# Minibinder replacements against a Bacteroidota peptidylprolyl isomerase

The target is a peptidylprolyl isomerase from a Bacteroidota bacterium.

Target sequence: MKKLNLIFLFSIIFFAAIGQNQFSEASKATAKKQIEVYRDRVVKGEKMEDIARQYSEDPGSSAKGGLYDNVGIGVMDPAFEKIAFSLKQGQVSQVFETPYGYHFIQLVRVHGKLRDLRHVLIIPK

Starting binder: SEEKERIREAKRALLAAMFQLAVQRSQVEASPAGDDPEIMELFTKIFTAMEKLLERLQELEREA

The two are predicted to dock like this:
Amino acid sequence: MKKLNLIFLFSIIFFAAIGQNQFSEASKATAKKQIEVYRDRVVKGEKMEDIARQYSEDPGSSAKGGLYDNVGIGVMDPAFEKIAFSLKQGQVSQVFETPYGYHFIQLVRVHGKLRDLRHVLIIPK
Amino acid sequence: SEEKERIREAKRALLAAMFQLAVQRSQVEASPAGDDPEIMELFTKIFTAMEKLLERLQELEREA
Repeated sequence: MKKLNLIFLFSIIFFAAIGQNQFSEASKATAKKQIEVYRDRVVKGEKMEDIARQYSEDPGSSAKGGLYDNVGIGVMDPAFEKIAFSLKQGQVSQVFETPYGYHFIQLVRVHGKLRDLRHVLIIPK
Repeated sequence: SEEKERIREAKRALLAAMFQLAVQRSQVEASPAGDDPEIMELFTKIFTAMEKLLERLQELEREA
């Protein structure tokens, strides 16, 4: 077992615990350009679920076509929530940034105060 | 209700943790540690467990 790998892993965990992701400007620009291409493909007619399945870097939803169903108020990151409530059913959002990288979402269905959303995440590298 | 609100807070914290862990997984994958398939499989198992917990919290929210 390599000591260097353990020190590196502790460093990653420590920065995650204090909520500071450090992405270079170049990696951010690359990730933003990449996700804009994916969003454009969805807008032009490719299925959101297929794009999410192939390209989304959110392991929690990518295999389900980016789906988060029955999302209520106070469950998602505030930026997500604000955008989700601004969309009409079927609409795809603009690309937006969070501390985790770049995202876009599609509002799949509204049922009362709940939302079914599809989501794509691209993490700067 | 207060029960629903506490469950929503737990779901929000869980989702934030899942997104942060996705960033960590991405960084580990780009490092020499990412060449270790056991480490990468452990990440997969952690995400699977977090997804199940999220589903269970959603069920509890509906029942509250």

All structures and outcomes here are computed predictions, untested by experiment.

## Round 1: A16S, F19L, Q24L, R62N

Binder F19 sits among target D58, M76, Y100 and H119, and Q24 lies against target I12 and A16. Binder A16 and R62 graze target Y100 and N70, respectively. The variant scores far below the starting design. The pose shifts, L19 keeps only target Y100, and L24 has no steady partner. Leucine probably underfills the ring's site, though the four replacements cannot be separated.

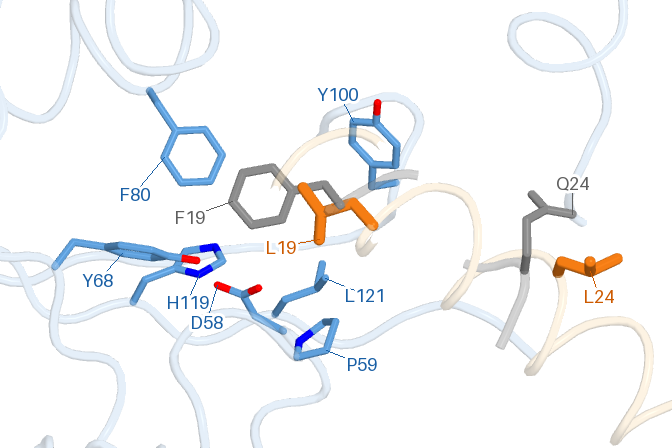
F19L and Q24L with target D58, Y100 and H119; old side chains are gray, new ones orange and target residues blue. Throughout, dashed lines are the polar contacts of just the one model drawn; the discussion ignores those that don't recur across predictions.

## Round 2: R8L, F19N, Q24F, E55W

Alongside F19 and Q24, this round replaces binder R8, which rests on target V75, and E55, which forms a salt bridge with target K64. The modelled interface deteriorates sharply, and no reliable pose emerges. Losing both an aromatic contact and a charge pair may contribute.

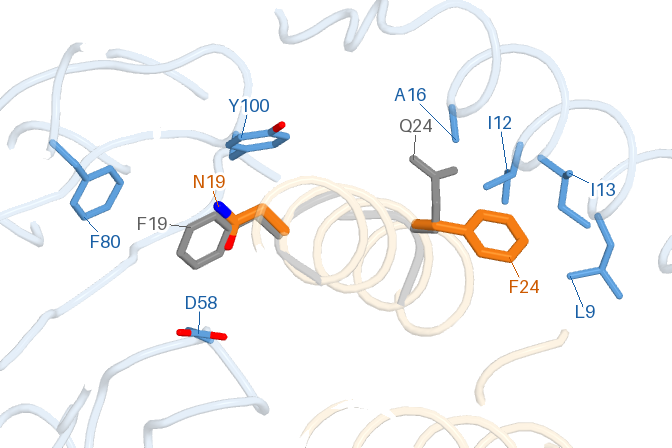
F19N and Q24F laid onto the earlier pose, with target I12, A16, D58 and Y100.

## Round 3: A22S, Q24L

On the binder's first helix, A22 touches target P59, while Q24 meets target I12 and A16. This pair scores below the start. S22 only brushes the target, L24 loses steady contact, and the shifted pose breaks the hydrogen bond from binder Q20 to target N21. Either replacement could be unsettling the helix's fit.

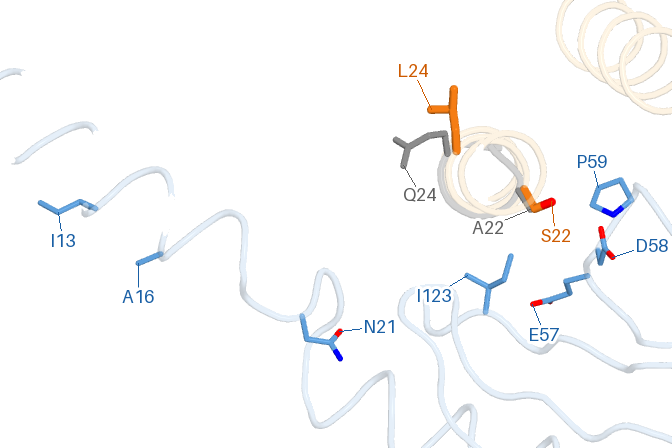
A22S and Q24L with target A16, N21, P59 and I123.

## Round 4: Q20L, R25K, S31T, P32F

Binder Q20 hydrogen-bonds to target N21, and R25 skims target P59. In the binder's loop, S31 touches target F8 and P32 has no steady partner. The result falls far below the start, with no dependable placement. Leucine cannot make Q20's hydrogen bond, which is one plausible cause.

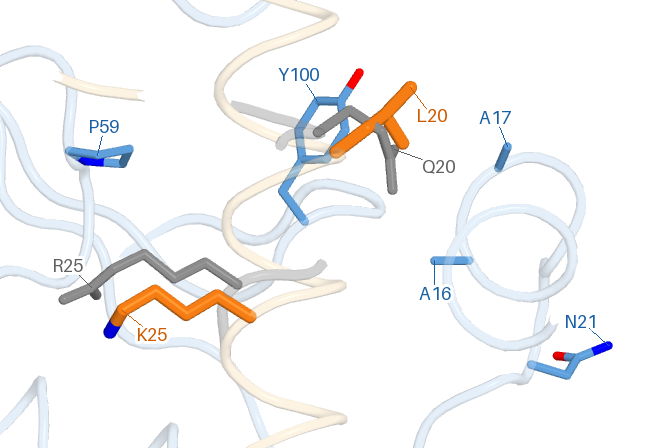
Q20L and R25K with target N21, P59 and Y100.

## Round 5: M18K, Q58E

Binder M18 lightly touches target G60 and Y68, while Q58, on the second helix, hydrogen-bonds to the backbone of target D69. The modelled interface deteriorates. The binder adopts a different pose, with K18 against target Y100 and E58 grazing target Q22. The new charges may suit the original arrangement poorly.

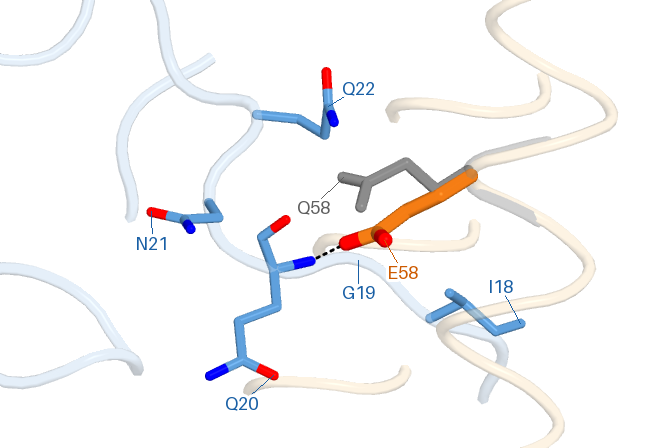
Q58E with target N21 and Q22, the old binder laid onto the new pose.

## Round 6: L21A

Binder L21, on the first helix, has no lasting target contact. With alanine the modelled interface improves, and L21A is carried forward. A21 has no steady partner either, so the contacts do not explain the gain.

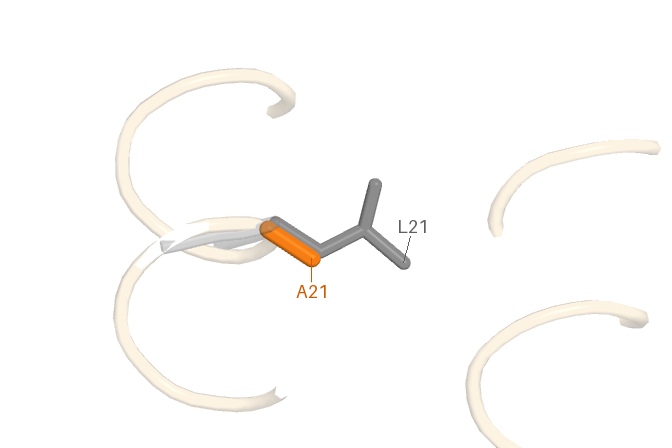
L21A, with no target residue close enough to draw.

## Round 7: L15F, I46A

Binder L15 lies against target Y68, V75 and M76; I46, on the second helix, makes no steady target contact. The pair scores above the best design so far, and both replacements are kept. F15 retains the same partners, and binder M18 now settles against target Y68. A broader ring may fill this hydrophobic patch better, although I46A could also contribute.

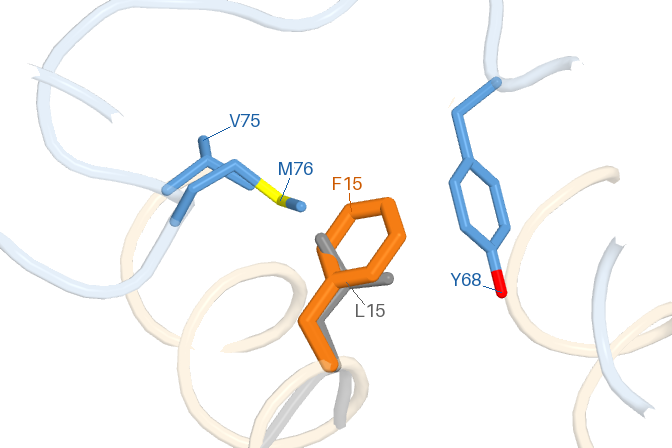
L15F with target Y68, V75 and M76.

## Round 8: K11R, R12P, A16D, F19Q

Binder K11 hydrogen-bonds to target N70's backbone, R12 covers target G74 and V75, and A16 grazes target Y100. Binder F19 now also reaches target Y68. The modelled interface deteriorates greatly. In a shifted pose, R11 pairs with target D69 and D16 hydrogen-bonds to target Y100, but Q19 loses most of the ring's partners. That loss, or proline distorting the helix, probably outweighs the new polar contacts.

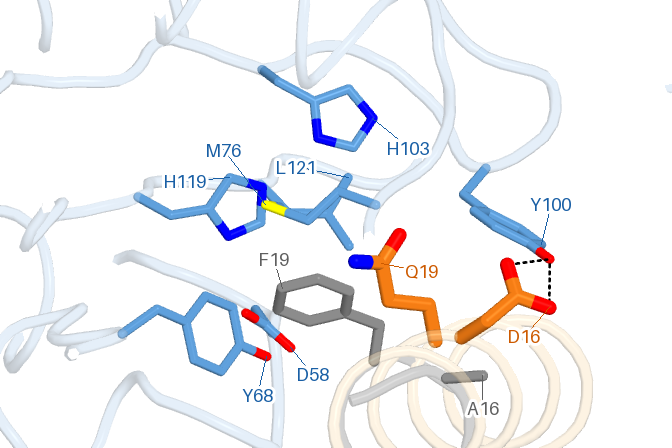
F19Q and A16D with target Y68, M76, Y100 and L121.

## Round 9: R8W

Binder R8, early in the first helix, rests against target G74. Tryptophan here scores far below the best design so far, and the binder cannot be placed reliably. The rigid, bulky ring may not fit beside a target loop that accommodates flexible arginine.

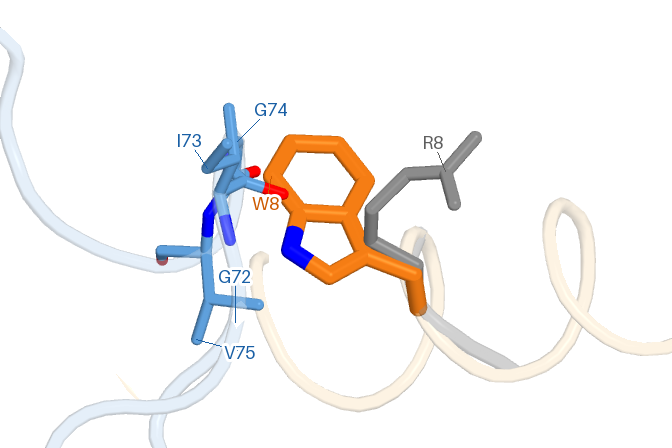
R8W laid onto the earlier pose, beside target G74 and V75.

## Round 10: A16Q, A30Q, E51I, Q58N

Binder A16 brushes target Y100, A30 has no steady partner, and Q58 skims target D69 and N70. Binder E51 touches target G60 and forms a salt bridge with target K64. The modelled interface improves, and all four replacements are carried forward. Q30 reaches target K125, and I51 keeps G60 while giving up the salt bridge; Q16 and N58 remain marginal. The longer reach at position 30 may help, but this round does not isolate it.

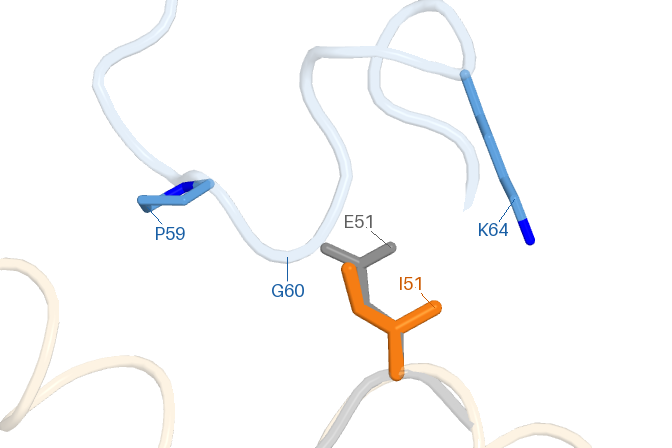
E51I with target P59, G60 and K64, the old binder laid onto the new pose.

## Round 11: Q24L

Binder Q24 leans on I12 in a target helix. On its own, Q24L scores below the best design so far. L24 holds no steady contact, as in rounds 1 and 3, suggesting that glutamine's length and shape matter more here than added hydrophobicity.

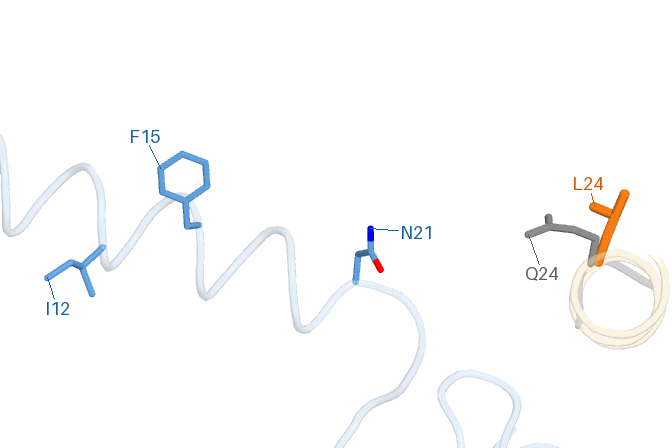
Q24L with target I12, F15 and N21.

## Round 12: F19Y, V23R, L54M, R62Y

Binder F19 occupies its site by target Y100, and V23 nestles among target N21, F23, Y100 and I123. Binder L54 meets target Y68, and R62 grazes target N70. The modelled interface deteriorates severely, leaving no trustworthy pose. An added hydroxyl at 19 or a long, charged chain at 23 could crowd these sites.

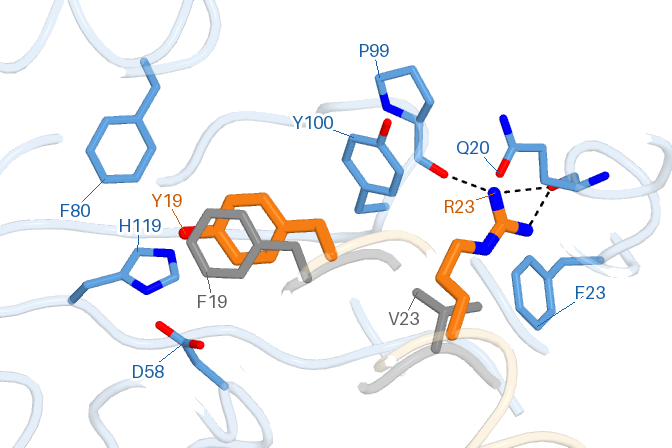
V23R and F19Y with target F23, D58, Y100 and H119.

## Round 13: K11R, F15L, L42F, F47Y

Binder K11 contacts target N70 and V75, and F15 covers target Y68, V75 and M76. On the second helix, L42 brushes target L9 and F47 lies on target P59. The variant lands far below the best design so far. R11 hydrogen-bonds to the backbones of target D69 and N70, Y47 keeps P59, and F42 finds no steady partner. Neither R11 nor L15 retains target V75, and binder M18 leaves target Y68, so thinner hydrophobic packing is a likely contributor.

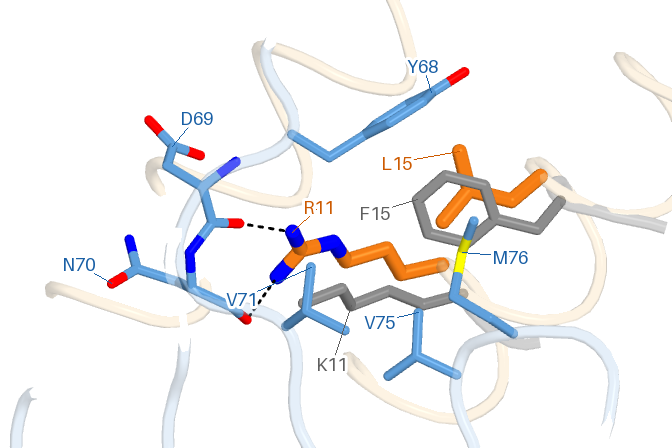
F15L and K11R with target Y68, D69, N70 and V75.

## Round 14: R12I, Q20N

Binder R12 covers target G74 and V75; Q20 touches target A16 and Y100 and hydrogen-bonds to target N21. With these replacements the modelled interface deteriorates. Binder I12 keeps only V75, and N20 merely grazes Y100. Asparagine is probably too short to hold the hydrogen bond, though R12I may share the cost.

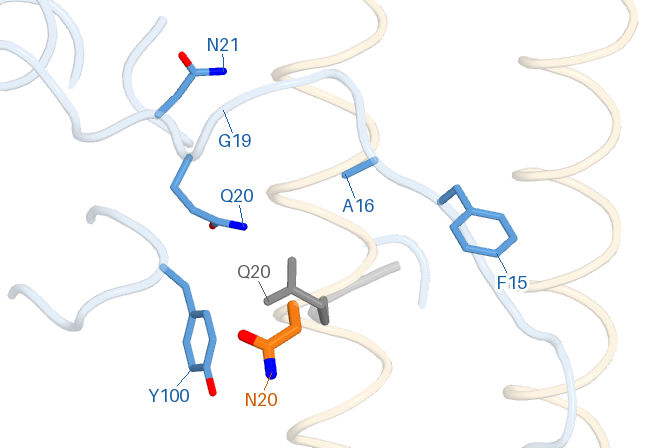
Q20N with target A16, N21 and Y100.

## Round 15: Q16Y, Q30E

Binder Q16 skims target Y100, and Q30 rests on target K125. This pair scores below the best design so far. Y16 makes only glancing contacts, E30 hardly reaches K125 despite its opposite charge, and binder F19 loses target Y68. The bulkier tyrosine may disturb nearby packing, but its effect is not isolated.

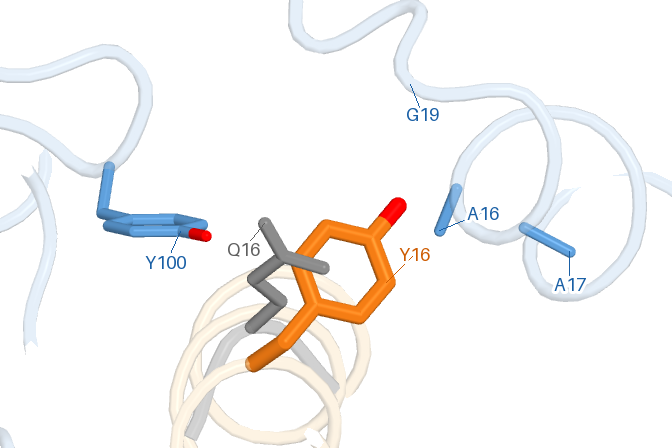
Q16Y with target A16, A17, G19 and Y100.

## Round 16: Q27Y, Q30A

Binder Q27 lightly touches target F23, while Q30 meets target K125. The modelled interface is essentially unchanged, and neither replacement is kept. Y27 and A30 both lack steady contacts, which suggests that the K125 contact is dispensable.

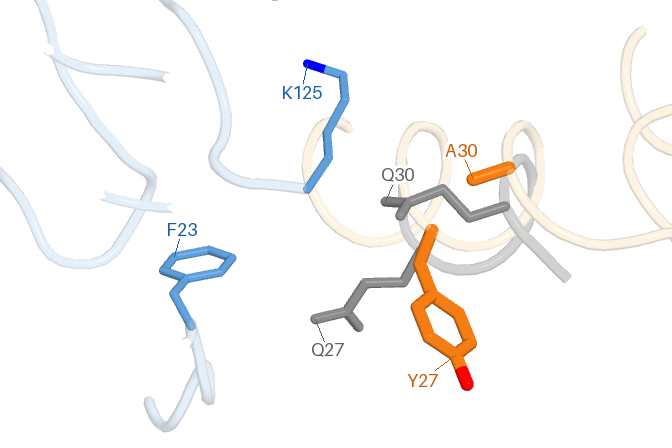
Q27Y and Q30A with target F23 and K125.

## Final design

The overall best comes from round 10 and carries L15F, A16Q, L21A, A30Q, I46A, E51I and Q58N. It scores far above the start, with a confidently predicted interface.

Final binder: SEEKERIREAKRALFQAMFQAAVQRSQVEQSPAGDDPEIMELFTKAFTAMIKLLERLNELEREA

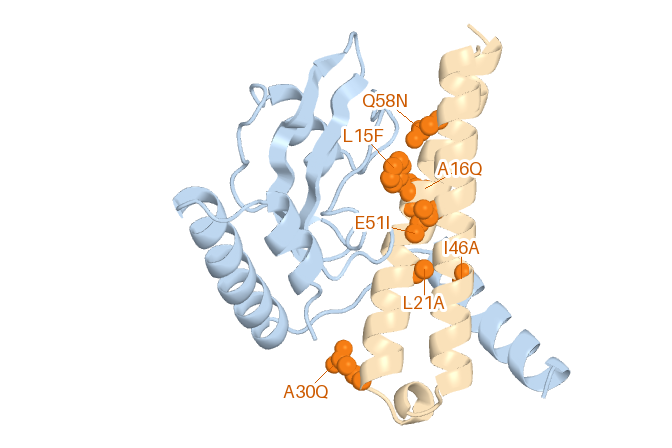
The final complex, with the target pale blue, the binder pale orange and side chains that differ from the start as orange spheres.

## What this target wants from a binder

The predictions favor a first helix with a hydrophobic center: F15 against target Y68, V75 and M76, F19 among target D58, Y68, M76, Y100 and H119, and a compact V23 by target F23 and I123. They also favor glutamine at binder position 20, to hydrogen-bond with target N21, and at 24, to reach target I12. Long, flexible binder residues R8, K11 and R12 line the target loop around V75. The binder's second helix adds support, with F47 on target P59, I51 on G60, L54 on Y68 and E55 paired with K64.

The clearest replacements to avoid are R8W and Q24L, each tested alone. Every variant replacing binder F19 or Q20 also scores lower, though always alongside other replacements. In these models, new salt bridges and hydrogen bonds do not make up for lost central packing.